# Mutational analysis of a nanobody against an enolase C-terminal domain-like protein

The target was a bacterial enolase C-terminal domain-like protein, and the binder was a nanobody of 122 residues.

Target sequence: HADTPDAMREYVAKHRELGYLGHSVKIGAVDSEGGPVLDAERIKASLADQKPGEFFIVDANGGLTPEMALRIFRLLPKGLDFVLEAPCKTWRETKSLRQRCDVPFSLDEL

Starting design: QVQLVESGGGVVQAGGSLRLSCAASGSSIRVLQMAWYRQAPGNVRRLVAAINLVTGKINYEDSVRGRFTISRDNAENTVSLQMNSLKPEDTAIYYCNVFVKDLRTGERYNSWGQGTQVTVSS

Folding the sequences together gives this model.
């Protein structure tokens, strides 16, 4: 469920107060206003207070094209540490994207 | 639900070594990260070491870097913390934490072990 950047930052902060290192946040909502620009803001807000050892899954739920994802990455500051899950709808798109960036992917097929 | 089995705590003299182990098990789960925390009396629980099982990235608290080693064991979803050159300030309850995906629902959650006491005497 993709929320506003502020709501996502609050969600992560609340879970951090509970002592959790692992965080899962959602992007890639189809037909939402803002598209890649808003998704970049979502990622930045979610990771804004990232602590050493925190593990962030950014889950796109297949909602991006390779070009949308690359635009998101270009809008991100350097050094953000996250794993991108299910970036694209198809394997062919995901394979294409993987060859064009160094962001780690989570591609569970179970 | 994921189940955690911690082992390896105990009492040791300063300069000694201990090896902690944490095994995560459960039906239809994928373990994404395993970590060790510790809590000394009167203090908050703080990260000691973490291993990202998706990327292999390892993170250590500064005070343990070079003395402690987190590693994956041959056993599935099992990590160890090798603690060398132990000091009295390492005395704490050590907790295993896992970040897990439930493969049936897709939900992700954190889970804590019960903790194991490590006591380092002078």
């Amino acid at each position: 469920h993709a929320d506003t950047p502020d709501a996502m930052r609050e969600y992560v902060a609340k879970h951090r107060e509970l002592g959790y290192l692992g965080h899962s946040v959602k992007i890639g909502a189809v037909d939402s206003e803002g598209g890649p620009v808003l998704d970049a803001e979502r990622i930045k807000a979610s990771l804004a207070d990232q602590k050493p050892g925190e593990f962030f899954i950014v889950d796109a739920n297949g909602g991006l094209t390779p070009e949308m994802a690359l635009r998101i990455f270009r809008l991100l500051p350097k050094g953000l540490d996250f794993v991108l899950e299910a970036p694209c709808k198809t394997w062919r798109e995901t394979k294409s994207l993987r060859q064009r960036c160094d962001v780690p992917f989570s591609l569970d097929e179970l | 639900q994921v189940q955690l089995v911690e082992s390896g705590g105990g009492v040791v003299q300063a300069g000694g070594s201990l090896r902690l182990s944490c095994a995560a098990s459960g039906s239809s789960i994928r373990v994404l990260q395993m970590a060790w925390y510790r809590q000394a009396p009167g203090n908050v629980r703080r990260l000691v070491a973490a291993i990202n099982l998706v990327t292999g990235k390892i993170n250590y608290e500064d005070s343990v870097r070079g003395r402690f080693t987190i590693s994956r064991d041959n056993a599935e979803n099992t990590v160890s913390l090798q603690m060398n050159s132990l000091k009295p300030e390492d005395t704490a309850i050590y907790y295993c934490n896992v970040f897990v995906k439930d493969l049936r629902t897709g939900e992700r959650y954190n889970s804590w072990g019960q903790g194991t006491q490590v006591t380092v005497s002078s």

All structures were predicted, and every effect came from comparing modelled interfaces rather than from measurement. Residues are numbered sequentially along each chain, not by an antibody scheme.

In the starting design, binder Leu32 and Gln33 (CDR1), Asn52 and Val54 (CDR2), and Phe99 (CDR3) gathered around Phe55 on a target strand. The binder's framework residues Tyr37, Leu47 and Trp112 met the target loop bearing Gly19 and Leu21. Binder Arg30, Lys57, Lys101 and Arg108 formed salt bridges with acidic target residues.

1. According to the structural model, mutating Arg30 to Lys in CDR1 and Thr55 to Ile in CDR2 left binding essentially unaffected. Lysine lost the arginine's hydrogen bond to target Ser106 and salt bridge to target Asp108, while isoleucine still rested against target Pro104. Those polar contacts may have been dispensable, or their loss offset. Neither mutation was kept.

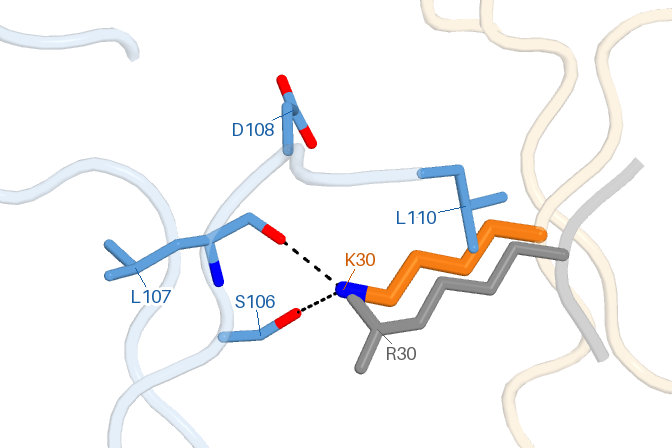
Binder Arg30 to Lys near target Ser106, Leu107 and Asp108, with the old side chain in gray, the new one in orange and target residues in blue. Throughout, dashed lines are the polar contacts of just the one model drawn; the text follows the consensus of the predictions, so the two can differ.

2. Carrying Gln33 to Asn in CDR1 and Asn59 to Tyr in CDR2, the binder was greatly improved in predicted binding. Binder residue 33 stayed against target Phe55, while the tyrosine reached target Pro52 in addition to Gly53. An aromatic ring lying against this proline-glycine loop could explain the gain, although neither mutation was tested alone. Both were carried forward.

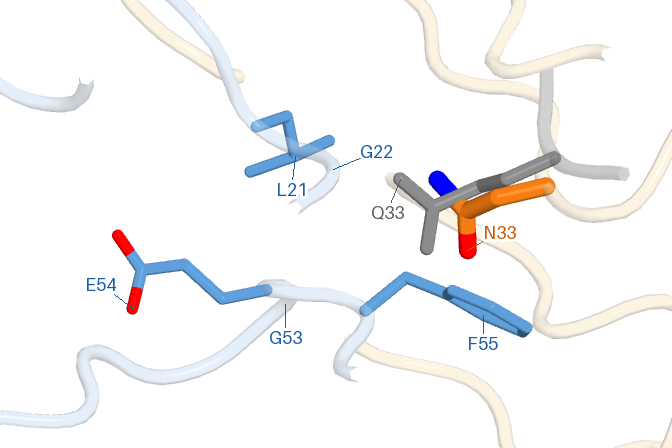
Binder Gln33 to Asn, with target Leu21, Gly53 and Phe55.

3. The next variant, Leu32 to Phe in CDR1 with Lys101 to Gln in CDR3, appeared in the model to enhance binding. Phenylalanine extended the contact with target Phe55 to Ile57, whereas glutamine gave up the salt bridges to target Glu85 and Asp108. Binder Asn110 also gained a hydrogen bond to the backbone of target Leu21. Broader hydrophobic packing perhaps outweighed the lost charge pairs, and both mutations joined the running best.

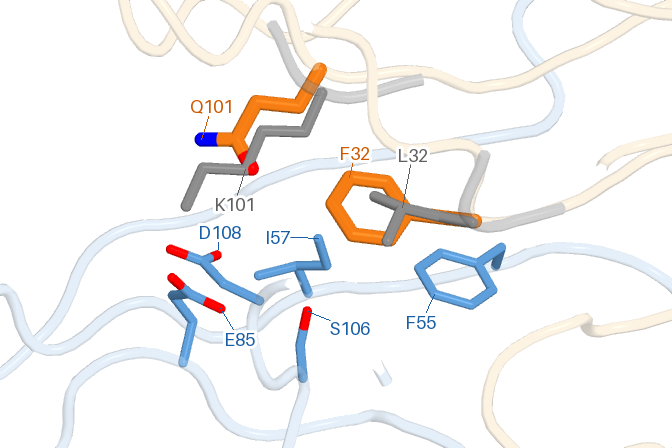
Binder Leu32 to Phe and Lys101 to Gln, with target Phe55, Ile57, Glu85 and Asp108.

4. In the variant combining Phe99 to Ser and Asn110 to Phe, both in CDR3, predicted recognition of the target was far poorer. Binder Phe99 had covered target Gly22, His23 and Phe55, and Asn110 had hydrogen-bonded to the target backbone at Leu21 and Gly22. The variant could not be placed reliably, so its contacts were unknown, and it was discarded.

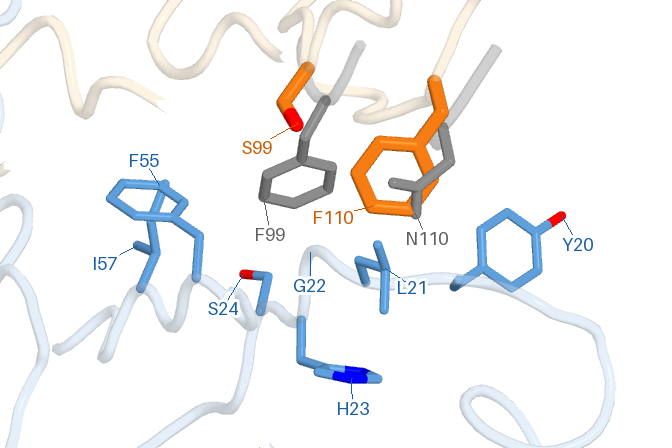
Binder Phe99 to Ser and Asn110 to Phe, with target Tyr20, Gly22, His23 and Phe55.

5. For modelled binding, Phe32 to Met with Arg108 to Gly was harmful. Methionine still touched target Phe55 and Ile57 and added Ser106. Glycine, however, removed the CDR3 arginine's hydrogen bond to target Ser24, its packing against Ile57 and its salt bridges to Asp59 and Glu85. That loss seemed the likelier cause, though it was not isolated. The running best stood.

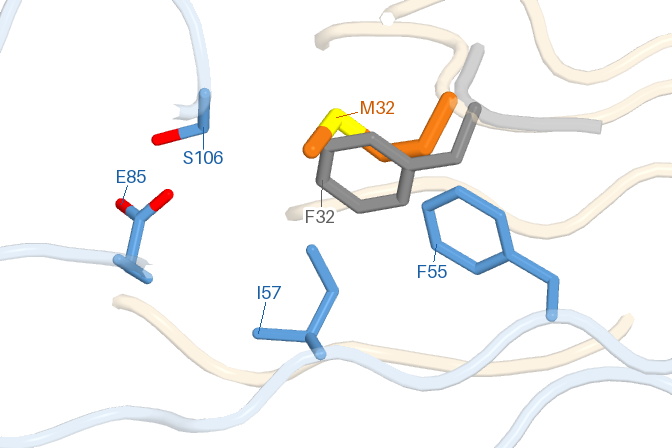
Binder Phe32 to Met, with target Phe55, Ile57 and Ser106.

6. Relative to the running best, Asn33 to Val with Tyr59 to Ala made the nanobody a much poorer predicted binder. Valine added contact with target Leu21, but binder Leu47 lost its own contact there. Alanine reached target Pro52 but no longer Gly53. The result was consistent with a need for the tyrosine ring, although valine may have contributed, and both mutations were dropped.

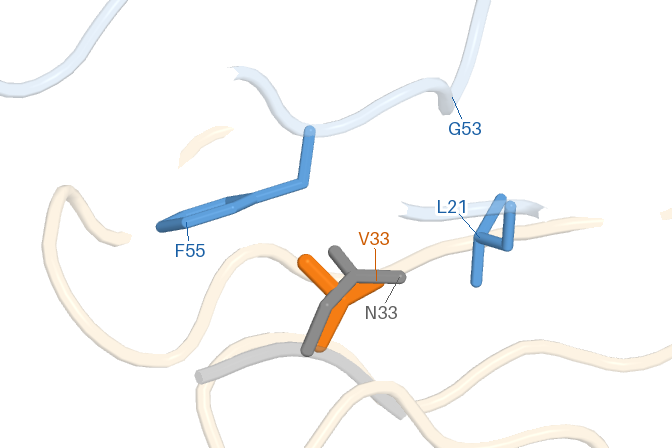
Binder Asn33 to Val, with target Leu21, Gly53 and Phe55.

7. According to the model, Asn33 to Met with Phe99 to Pro sharply decreased binding. Methionine added contact with target Leu21, but proline retained only target Phe55, and binder Asn110 lost its hydrogen bonds to the target backbone. Besides removing the aromatic ring, proline may have distorted CDR3. The pair was not kept.

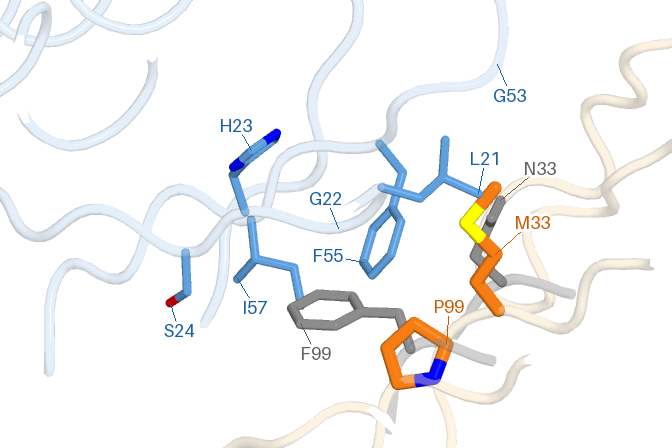
Binder Asn33 to Met and Phe99 to Pro, with target Leu21, Gly22, His23 and Phe55.

8. Carrying Ala50 to Val in CDR2, the binder was impaired in predicted binding. Alanine had only grazed target Leu21 and Gly53, whereas valine pressed against both, and binder Asn110 lost its hydrogen bond to target Leu21. The branched side chain may have crowded a space suited to a methyl group, and alanine was retained.

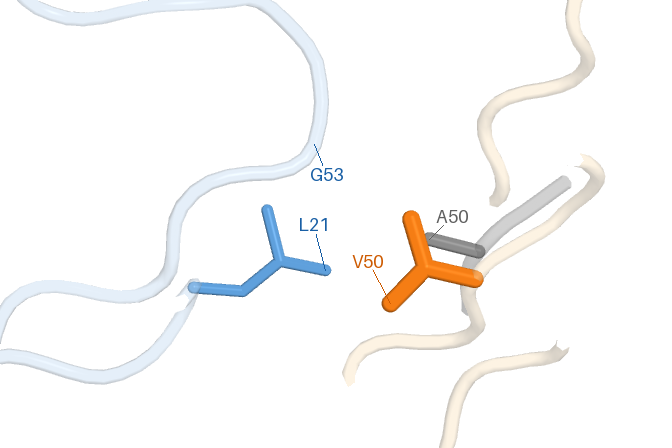
Binder Ala50 to Val, with target Leu21 and Gly53.

9. Phe99 to Ser was then modelled alone, and it appeared to impair binding severely. Again no reliable binding arrangement emerged. A small polar side chain presumably could not replace the ring over target Gly22, His23 and Phe55. This mutation, which was discarded, sufficed to account for variant 4, leaving the effect of Asn110 to Phe unresolved.

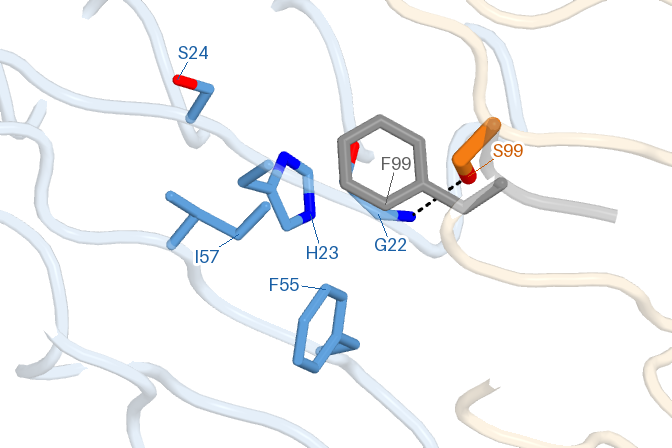
Binder Phe99 to Ser, with target Gly22, His23 and Phe55.

10. In the Asn33 to Ser variant, predicted recognition of the target was essentially intact. Serine touched target Phe55 as asparagine had, suggesting that either small polar residue suited this position. The running best kept asparagine.

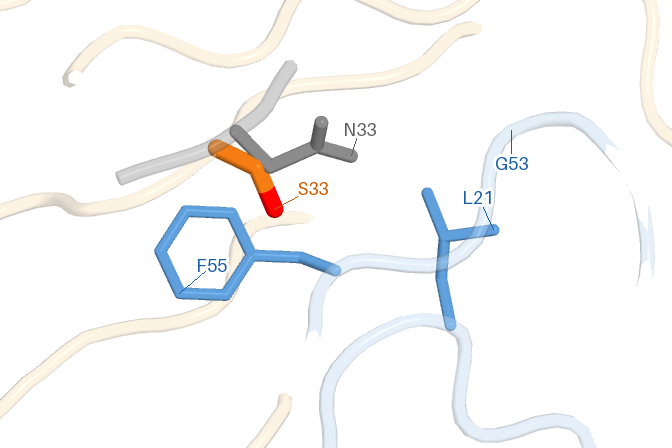
Binder Asn33 to Ser, with target Leu21, Gly53 and Phe55.

11. For computed binding, Phe99 to Leu was very harmful. Leucine preserved contact with target Gly22 and Phe55 but not His23, and a hydrogen bond gained between binder Tyr37 and target Gly19 did not compensate. Hydrophobicity alone seemed insufficient without the reach and flat face of the ring, and phenylalanine stayed.

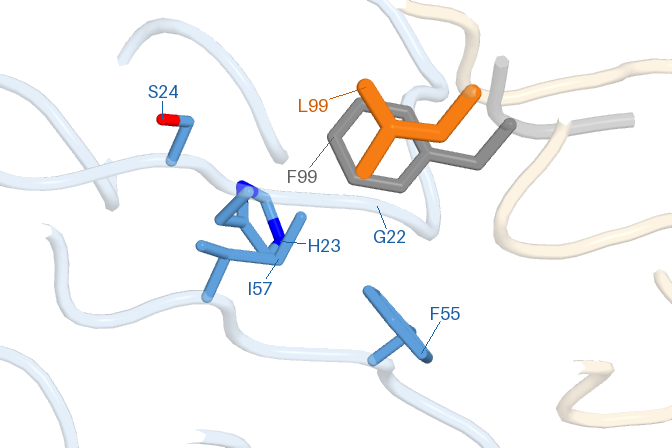
Binder Phe99 to Leu, with target Gly22, His23 and Phe55.

12. Relative to the running best, Thr55 to Ser made the nanobody a far poorer binder in the model. Lacking threonine's methyl group, serine lost steady contact with target Pro104, and binder Arg30 lost a salt bridge to target Glu85. Since isoleucine had preserved the proline contact in variant 1, some nonpolar bulk seemed necessary here. Threonine was retained.

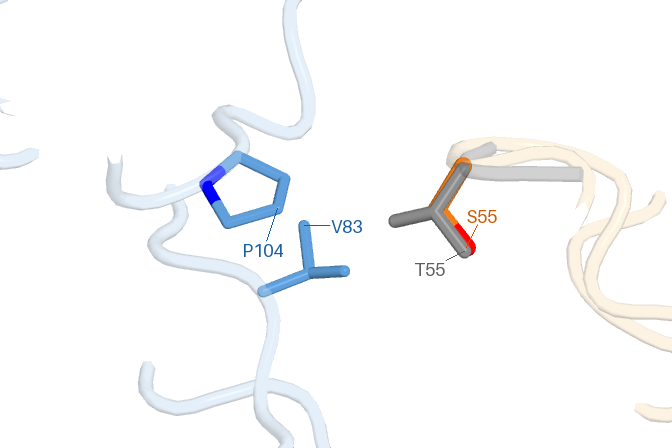
Binder Thr55 to Ser, with target Val83 and Pro104.

13. According to the structural model, Asn52 to Leu with Tyr59 to Ile greatly decreased binding. These CDR2 residues had lain against target Phe55 and the target's Pro52-Gly53 loop, respectively. The new complex was too uncertain for its contacts to explain the loss, and both mutations were set aside.

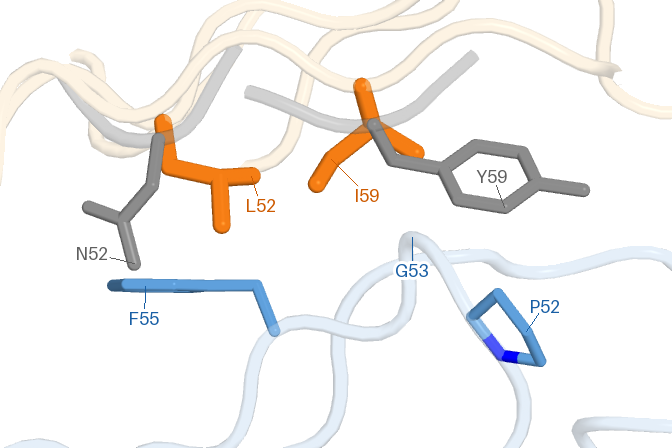
Binder Asn52 to Leu and Tyr59 to Ile, with target Pro52, Gly53 and Phe55.

14. Carrying Asn52 to Arg and Arg108 to Gly, the binder was severely impaired in predicted binding and had no dependable placement. Glycine could not supply the salt bridges to target Asp59 and Glu85, and a long charged side chain may have fitted poorly beside target Phe55. The two effects were not separated, and the running best was unchanged.

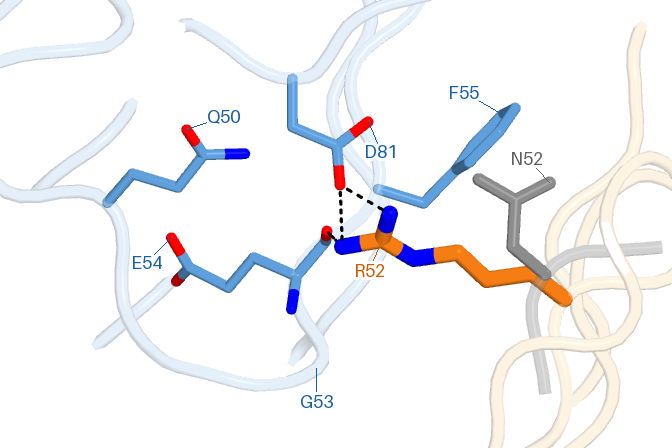
Binder Asn52 to Arg, with target Gly53, Glu54, Phe55 and Asp81.

15. When Phe32 to Glu and Phe99 to Tyr were modelled together, they appeared to impair binding. Tyrosine kept the ring's contacts and added a hydrogen bond to the backbone of target Ser24. Glutamate lost target Ile57 and brought negative charge close to target Glu85, while binder Arg108 lost its bonds to target Ser24 and Asp59. Repulsion was a plausible cause, but a cost from tyrosine could not be excluded. Neither mutation was kept.

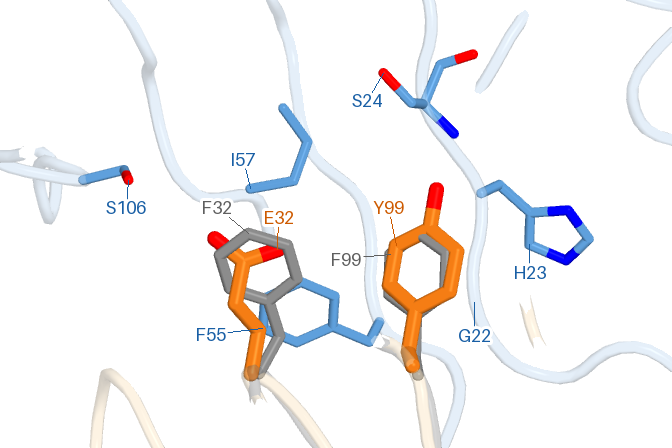
Binder Phe32 to Glu and Phe99 to Tyr, with target His23, Ser24, Phe55 and Ile57.

16. In the Asn97 to Gln variant, predicted recognition of the target was better. This CDR3 asparagine had scarcely reached target Leu21, whereas glutamine, one methylene longer, hydrogen-bonded to the target backbone at Gly19 and Leu21. Binder Tyr37 also gained a bond to target Gly19. These gains apparently outweighed the hydrogen bonds lost from binder Arg108 to target Ser24 and from binder Asn110 to target Leu21. The mutation was kept.

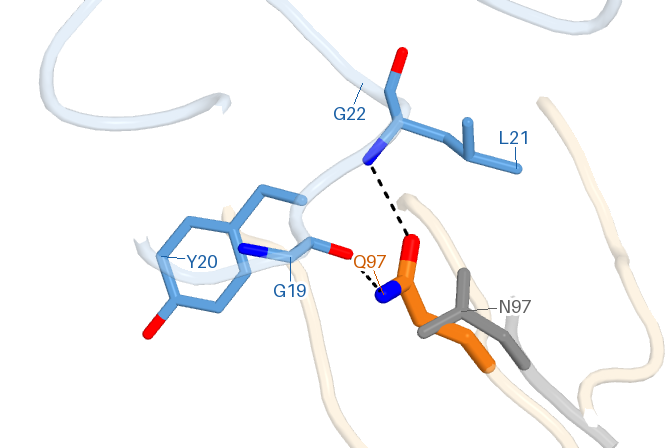
Binder Asn97 to Gln, with target Gly19, Tyr20, Leu21 and Gly22.

The best design overall was variant 16, which combined Leu32 to Phe, Gln33 to Asn, Asn59 to Tyr, Asn97 to Gln and Lys101 to Gln. Its interface was modelled with confidence, and it was predicted to bind far better than the starting design.

Final design: QVQLVESGGGVVQAGGSLRLSCAASGSSIRVFNMAWYRQAPGNVRRLVAAINLVTGKIYYEDSVRGRFTISRDNAENTVSLQMNSLKPEDTAIYYCQVFVQDLRTGERYNSWGQGTQVTVSS

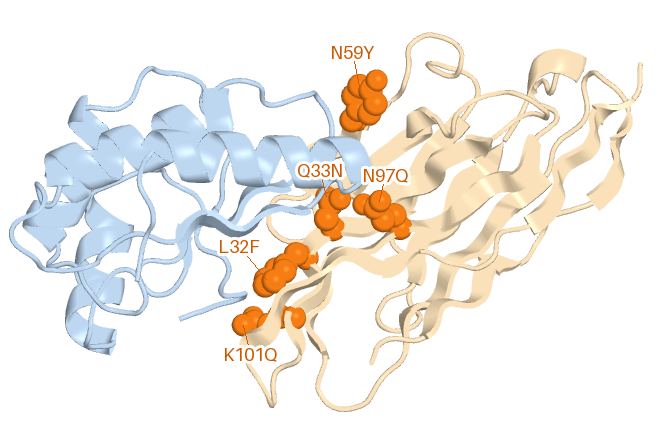
The final complex, with the target in pale blue, the binder in pale orange and side chains that differ from the start as orange spheres.

Taken together, the predictions favored aromatic packing against this target: binder Phe99 over target Gly22, His23 and Phe55 and, on evidence from paired mutations only, binder Phe32 against target Phe55 and Ile57 and binder Tyr59 along target Pro52 and Gly53. Around these, they favored binder Gln97 reaching the target's loop backbone, some nonpolar bulk at binder position 55 against target Pro104, and probably binder Arg108 facing target Asp59. Small polar residues suited binder position 33, and the salt bridges of binder Lys101 appeared expendable.

Within the binder, the predictions disfavored removing the aromatic ring at position 99, enlarging Ala50 to Val and trimming Thr55 to Ser. Less directly, they argued against an acidic residue at position 32 and bulkier replacements for Asn52.